The target is a thioredoxin-like fold domain-containing protein from Eubacteriales.

Target sequence: MRKWLCFLLSMISLTACQTIEKPTLHLFYYETCPNCALMETEVYLPAQERYGDRLNYEMHDLDQEDGQQLYASFMGTADKEGQLADVAIQDRQDYYAPLLVLEGYYAIMGYSSYFQEDYLTDIERALNGEDLSPSLQDGRWYFRKDG

Starting minibinder: VREFSREELRRALKELFGRNPELFEEYQRRDSAEQREILRAHMPELAGASDEQLRRVVVFMRQTFGRKEDLQ

All structures and binding effects here are computed, not measured.

## Round 1: Q63M

Let's talk about Q63M. It is predicted to help binding. In the binder's fourth helix, Q63 rests against target M109; methionine keeps that contact and also reaches target Y96. A flexible, nonpolar side chain plausibly suits these hydrophobic neighbours better than an amide does. Next door, binder R62 moves a hydrogen bond from the target backbone at S135 to that at M109. Q63M is carried forward.

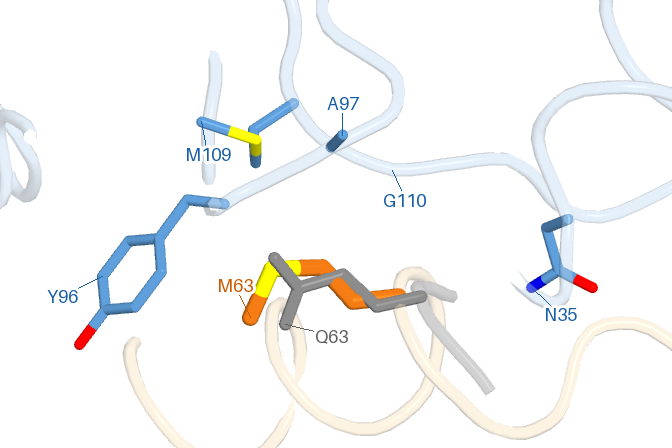
Q63M, with the old side chain gray, the new one orange, and target residues including Y96 and M109 blue. Each close-up shows one of several predicted models, with close polar atoms joined by dashes; the description keeps to bonds found in a majority of the models.

## Round 2: S32E

Introduced into the binder, S32E severely compromises predicted affinity. This serine in helix 3 hydrogen-bonds to the target backbone at S135, Q137 and D138. Glutamate probably needs too much room there and brings negative charge close to D138, though the variant cannot be placed reliably enough to check.

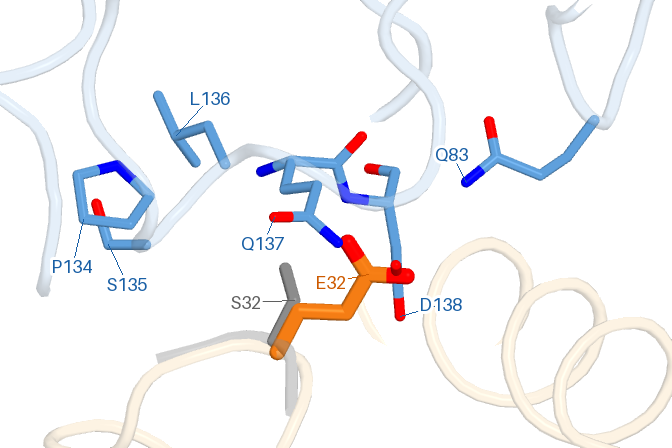
S32E laid onto the earlier design's pose, near target S135, Q137 and D138.

## Round 3: R30Q

With R30Q in place, modelled binding is about the same as for the best design so far. This binder loop arginine has no lasting target contact, and glutamine only grazes target F115 and S135, so little seems to be at stake. The replacement is not kept.

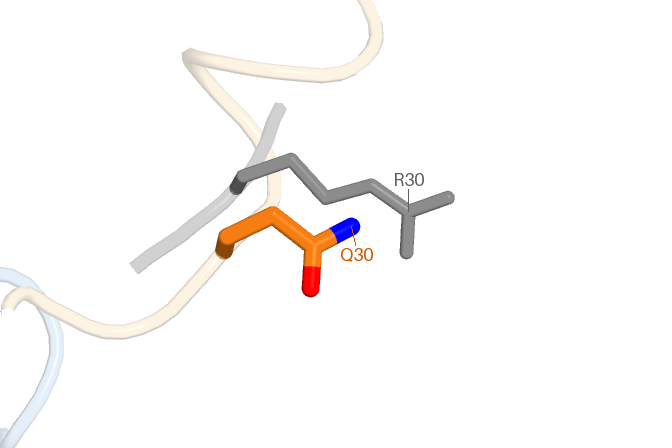
R30Q, with no target residue close enough to draw.

## Round 4: E25L/F65Q

Applied to the best design so far, E25L/F65Q strongly disfavors predicted binding. Binder E25, in helix 2, and F65, in the loop after helix 4, only brush target Y114 and N35 respectively, and neither replacement holds a contact. The pose shifts: binder L71 meets target P34, but binder Q28 loses its hydrogen bond to target S112 and binder R67 leaves target L38. Either replacement could be responsible.

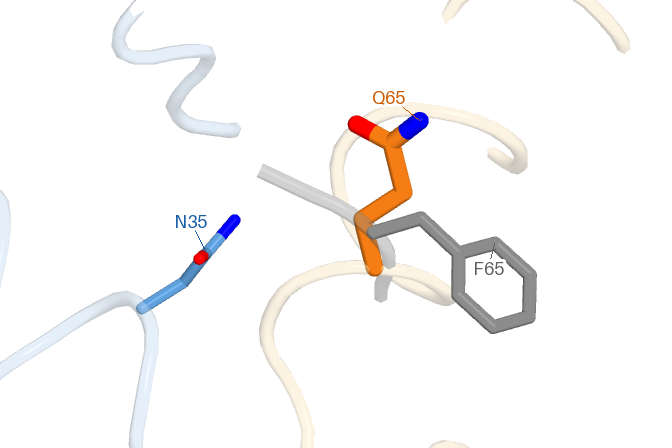
F65Q beside target N35.

## Round 5: V58A/R62K

If V58A/R62K is made, binding is expected to be much poorer. Both sites are in binder helix 4. Alanine hardly reaches target D138, which valine lies against. Lysine keeps position 62's main-chain hydrogen bonds, but loses arginine's bonds to the target backbone at M109 and D138 and its packing against target L136. This round cannot separate the two effects.

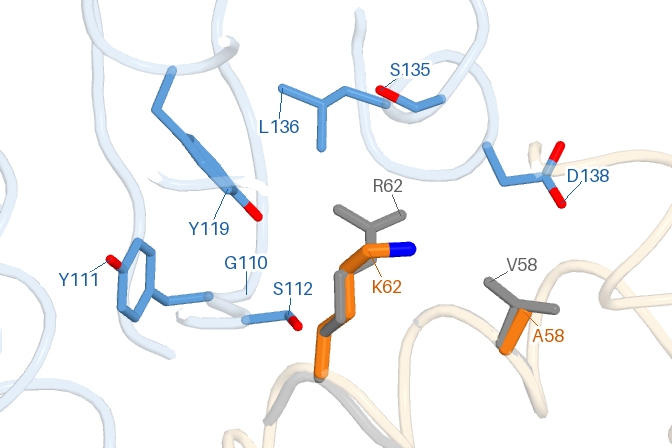
V58A/R62K near target Y111, L136 and D138.

## Round 6: R11E/H42N

The R11E/H42N variant is predicted to be a stronger binder than the best design so far. These positions, in binder helices 1 and 3, make no sustained target contact before or after, so the contacts don't explain the gain. An effect on the binder's own fold or charge is possible. Both replacements are carried forward with Q63M.

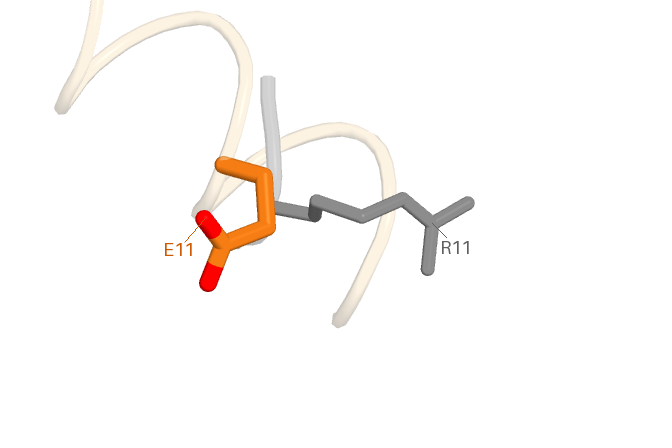
R11E, with no target residue near enough to show.

## Round 7: E52Y/R62V

Now consider E52Y/R62V. It badly hurts predicted binding. Binder E52, in helix 4, only skims target Q83. Binder R62, however, lies against target G110, Y111 and L136, and in the current design also hydrogen-bonds to target Y119. Short, branched valine is unlikely to cover that span, but the variant has no dependable pose and the tyrosine may contribute.

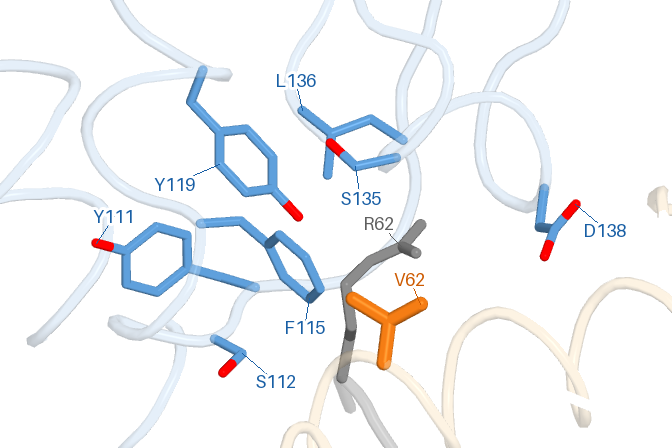
R62V near target Y111, Y119 and L136.

## Round 8: R36Q

Introducing R36Q gives a greatly reduced computed affinity. From binder helix 3, R36 forms a salt bridge with target D138. Glutamine still hydrogen-bonds to that carboxylate, which suggests that a neutral donor cannot stand in for the positive charge. Other links go too: binder Q28 to target S112, binder D31 to target P134, and binder S32 to the backbone of target Q137.

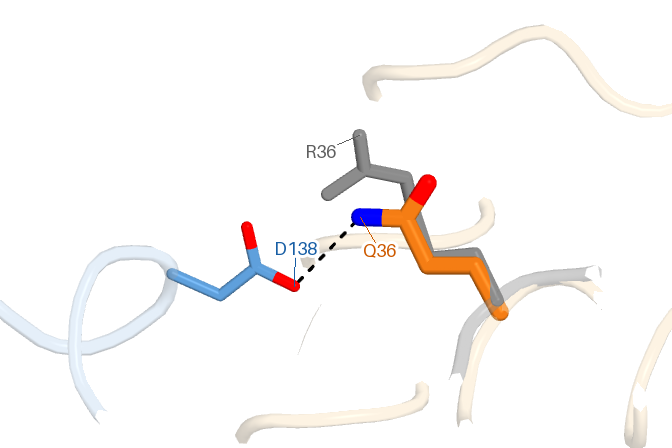
R36Q beside target D138.

## Round 9: R36S/E52K

With R36S/E52K in place, predicted binding is far weaker than for the best design so far. Serine gives up the salt bridge to target D138, and lysine loses glutamate's faint contact with target Q83. Binder Q28, D31 and S32 suffer the same losses as with R36Q. That points toward position 36, without clearing E52K.

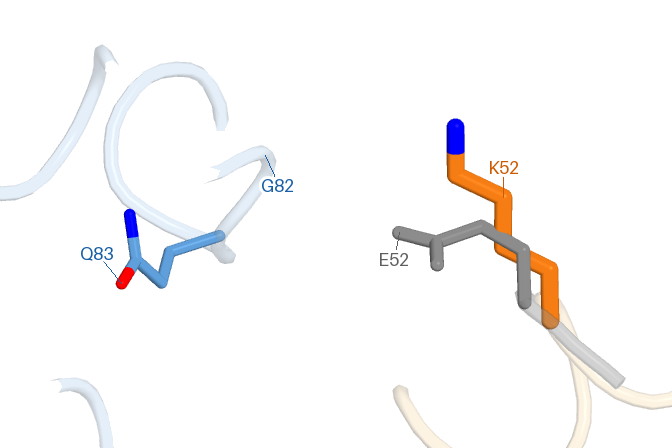
E52K near target G82 and Q83.

## Round 10: R62M

Made on the best design so far, R62M heavily disfavors modelled binding. Methionine keeps the main-chain hydrogen bonds and fits against target G110, Y111 and Y119. It cannot supply arginine's side-chain bonds to target Y119 or to the target backbone at M109 and D138, and contact with target L136 goes. Binder V59 also leaves target D138. Hydrophobic filling alone appears insufficient here.

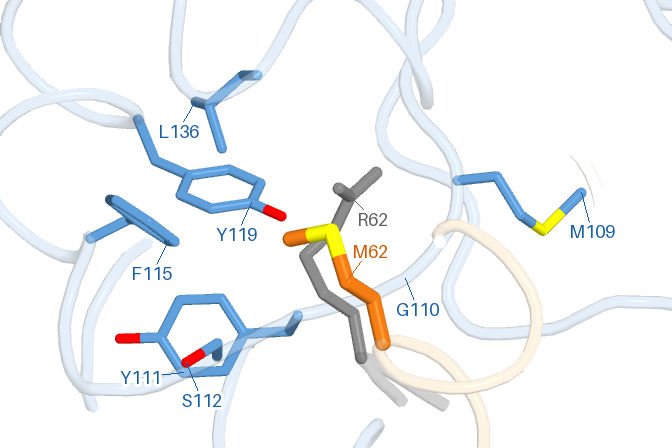
R62M among target G110, Y111 and Y119.

## Round 11: S32R/G66D

If the binder takes S32R/G66D, binding is predicted to be far poorer. No trustworthy pose emerges, so the original contacts are the only guide. Binder S32 nestles against the target's P134–D138 loop, where arginine may be too bulky, like glutamate before it. Binder G66, in a loop, bonds through its backbone to target N35 and S113, a geometry that aspartate might disturb.

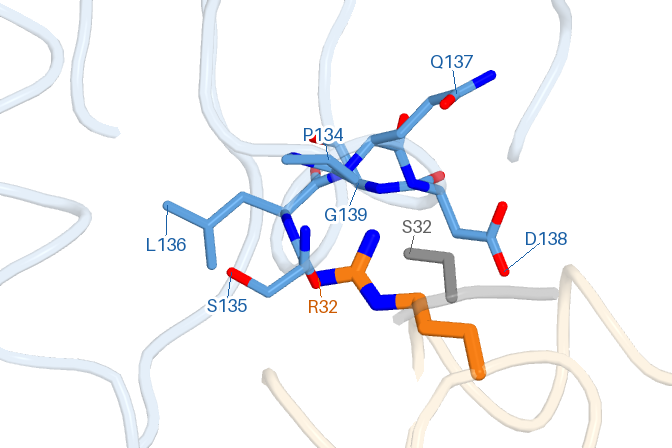
S32R beside the target loop from P134 to G139.

## Round 12: F65L

The F65L variant is modelled as a much weaker binder than the best design so far. Binder F65 only grazes target N35 and Y111, and leucine holds no contact. Yet binder R62 loses its bonds to target Y119 and the M109 backbone, gaining one to the target's S135 backbone, while binder G66 loses its bond to target N35. The aromatic ring may position these neighbours, which would also fit the round containing F65Q.

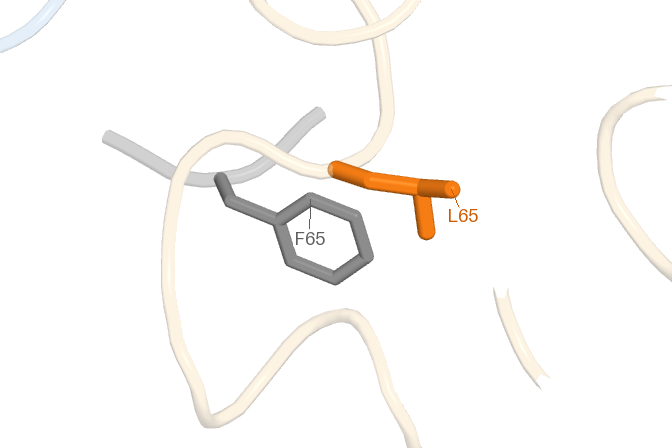
F65L, with no target residue within drawing distance.

## Round 13: Q28G/R62H

Let's look at Q28G/R62H. It is predicted to hurt binding severely. In binder helix 2, glycine removes the hydrogen bond to target S112 and most of glutamine's contact with target Y114. Histidine settles against target G110 and F115 without arginine's side-chain bonds. Binder F24 picks up target Y114, while binder R55 trades its salt bridge with target D138 for a bond to that residue's backbone. Both replacements may contribute.

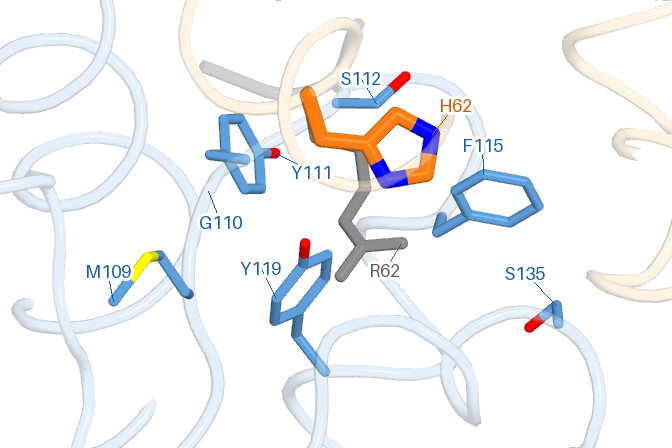
R62H near target G110, Y111 and F115.

## Round 14: R62K

Introduced alone, R62K leaves predicted affinity badly compromised. Lysine preserves the charge and bonds to the backbone of target S135, but loses the side-chain bonds to target M109, Y119 and D138 and the packing against target Y111 and L136. Binder G66 also releases target N35. The site seems to need arginine's flat guanidinium group, which can donate hydrogen bonds to widely spaced acceptors.

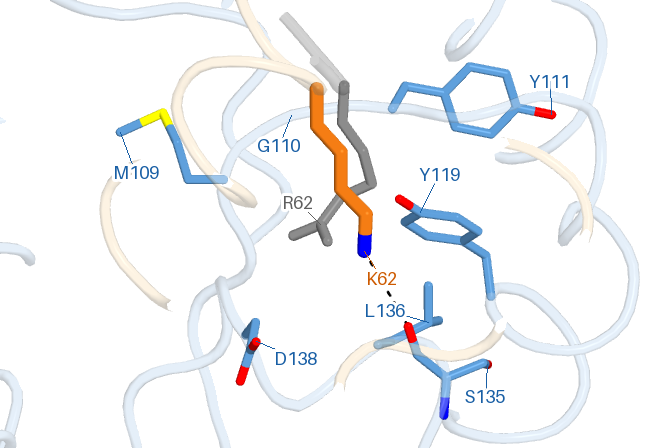
R62K among target M109, Y119, S135 and D138.

## Round 15: D70Y

With D70Y in place, computed binding is weaker than for the best design so far. In the binder's tail, D70 merely brushes target N35, whereas tyrosine lies against target P34, N35 and L38 and bonds to the P34 backbone. Meanwhile, binder D31, S32 and R62 lose links to target P134, Q137 and M109 respectively. The added contact at the edge may come at the expense of the central fit.

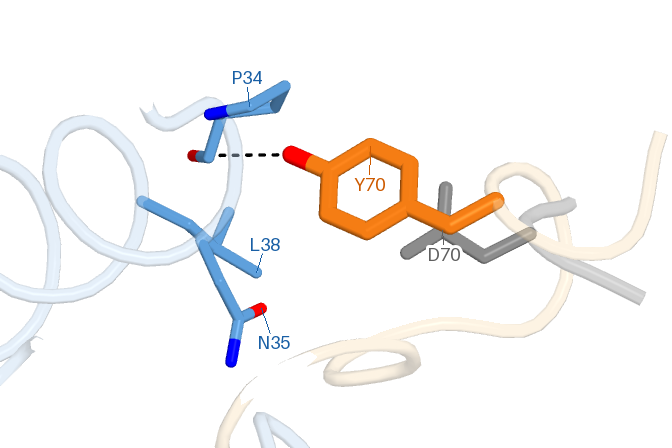
D70Y beside target P34, N35 and L38.

## Round 16: D31S/R62F

Applied to the best design so far, D31S/R62F is predicted to disfavor binding sharply. Serine preserves the binder loop's contact with target P134. Phenylalanine meets target G110, S112, F115 and L136, but its ring offers none of arginine's hydrogen bonds, and the salt bridge from binder R55 to target D138 disappears. R62F is the likelier cause, though it is not tested alone.

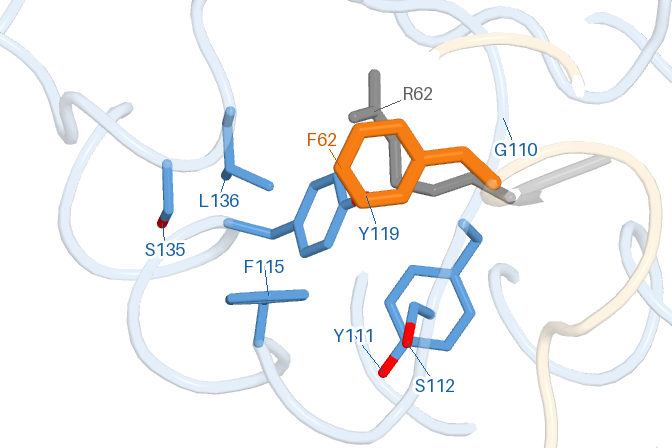
R62F among target G110, S112, F115 and L136.

## Round 17: R29H/Q35N

If R29H/Q35N is made, expected binding is poorer. Histidine in binder helix 2 still rests on target Y114, while the shorter asparagine in helix 3 loses glancing contacts with target F115 and S135. The cost may be indirect, since binder V59 leaves target D138 and binder R62 loses its bonds to target M109 and Y119. Neither replacement can be singled out.

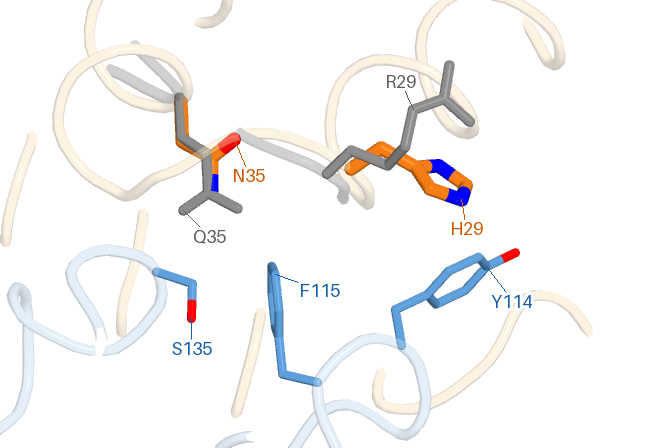
R29H/Q35N near target Y114, F115 and S135.

## What this target wants

The best design overall carries R11E/H42N/Q63M and is predicted to bind far better than the start, with a confidently modelled interface.

Final sequence: VREFSREELREALKELFGRNPELFEEYQRRDSAEQREILRANMPELAGASDEQLRRVVVFMRMTFGRKEDLQ

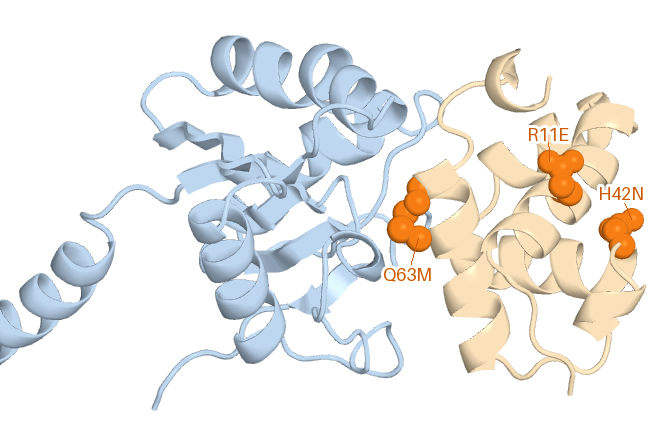
The final complex, with the target pale blue, the binder pale orange, and the R11E/H42N/Q63M side chains as orange spheres.

The predictions favor arginine at binder position 62, where it combines packing with hydrogen bonds to target Y119 and the target backbone at M109 and D138. Neither lysine's charge nor methionine's nonpolar bulk substitutes for it. Around target D138, they favor a salt bridge from binder R36, alongside that from R55, and a small hydroxyl side chain at binder position 32. Facing target Y96 and M109, methionine does better than glutamine at binder position 63.

The favored design also keeps binder Q28 and R29 against target Y114, binder V58 and V59 against target D138, and binder G66 bonded to target N35 and S113, although none is tested alone. Binder F65 appears to matter despite little direct contact, and the R11E/H42N pair helps in the models from outside the interface.

The predictions argue against large side chains at binder position 32, neutral ones at 36, and removing the ring at 65. They also caution against extra tail contacts that come with a loss of central hydrogen bonds.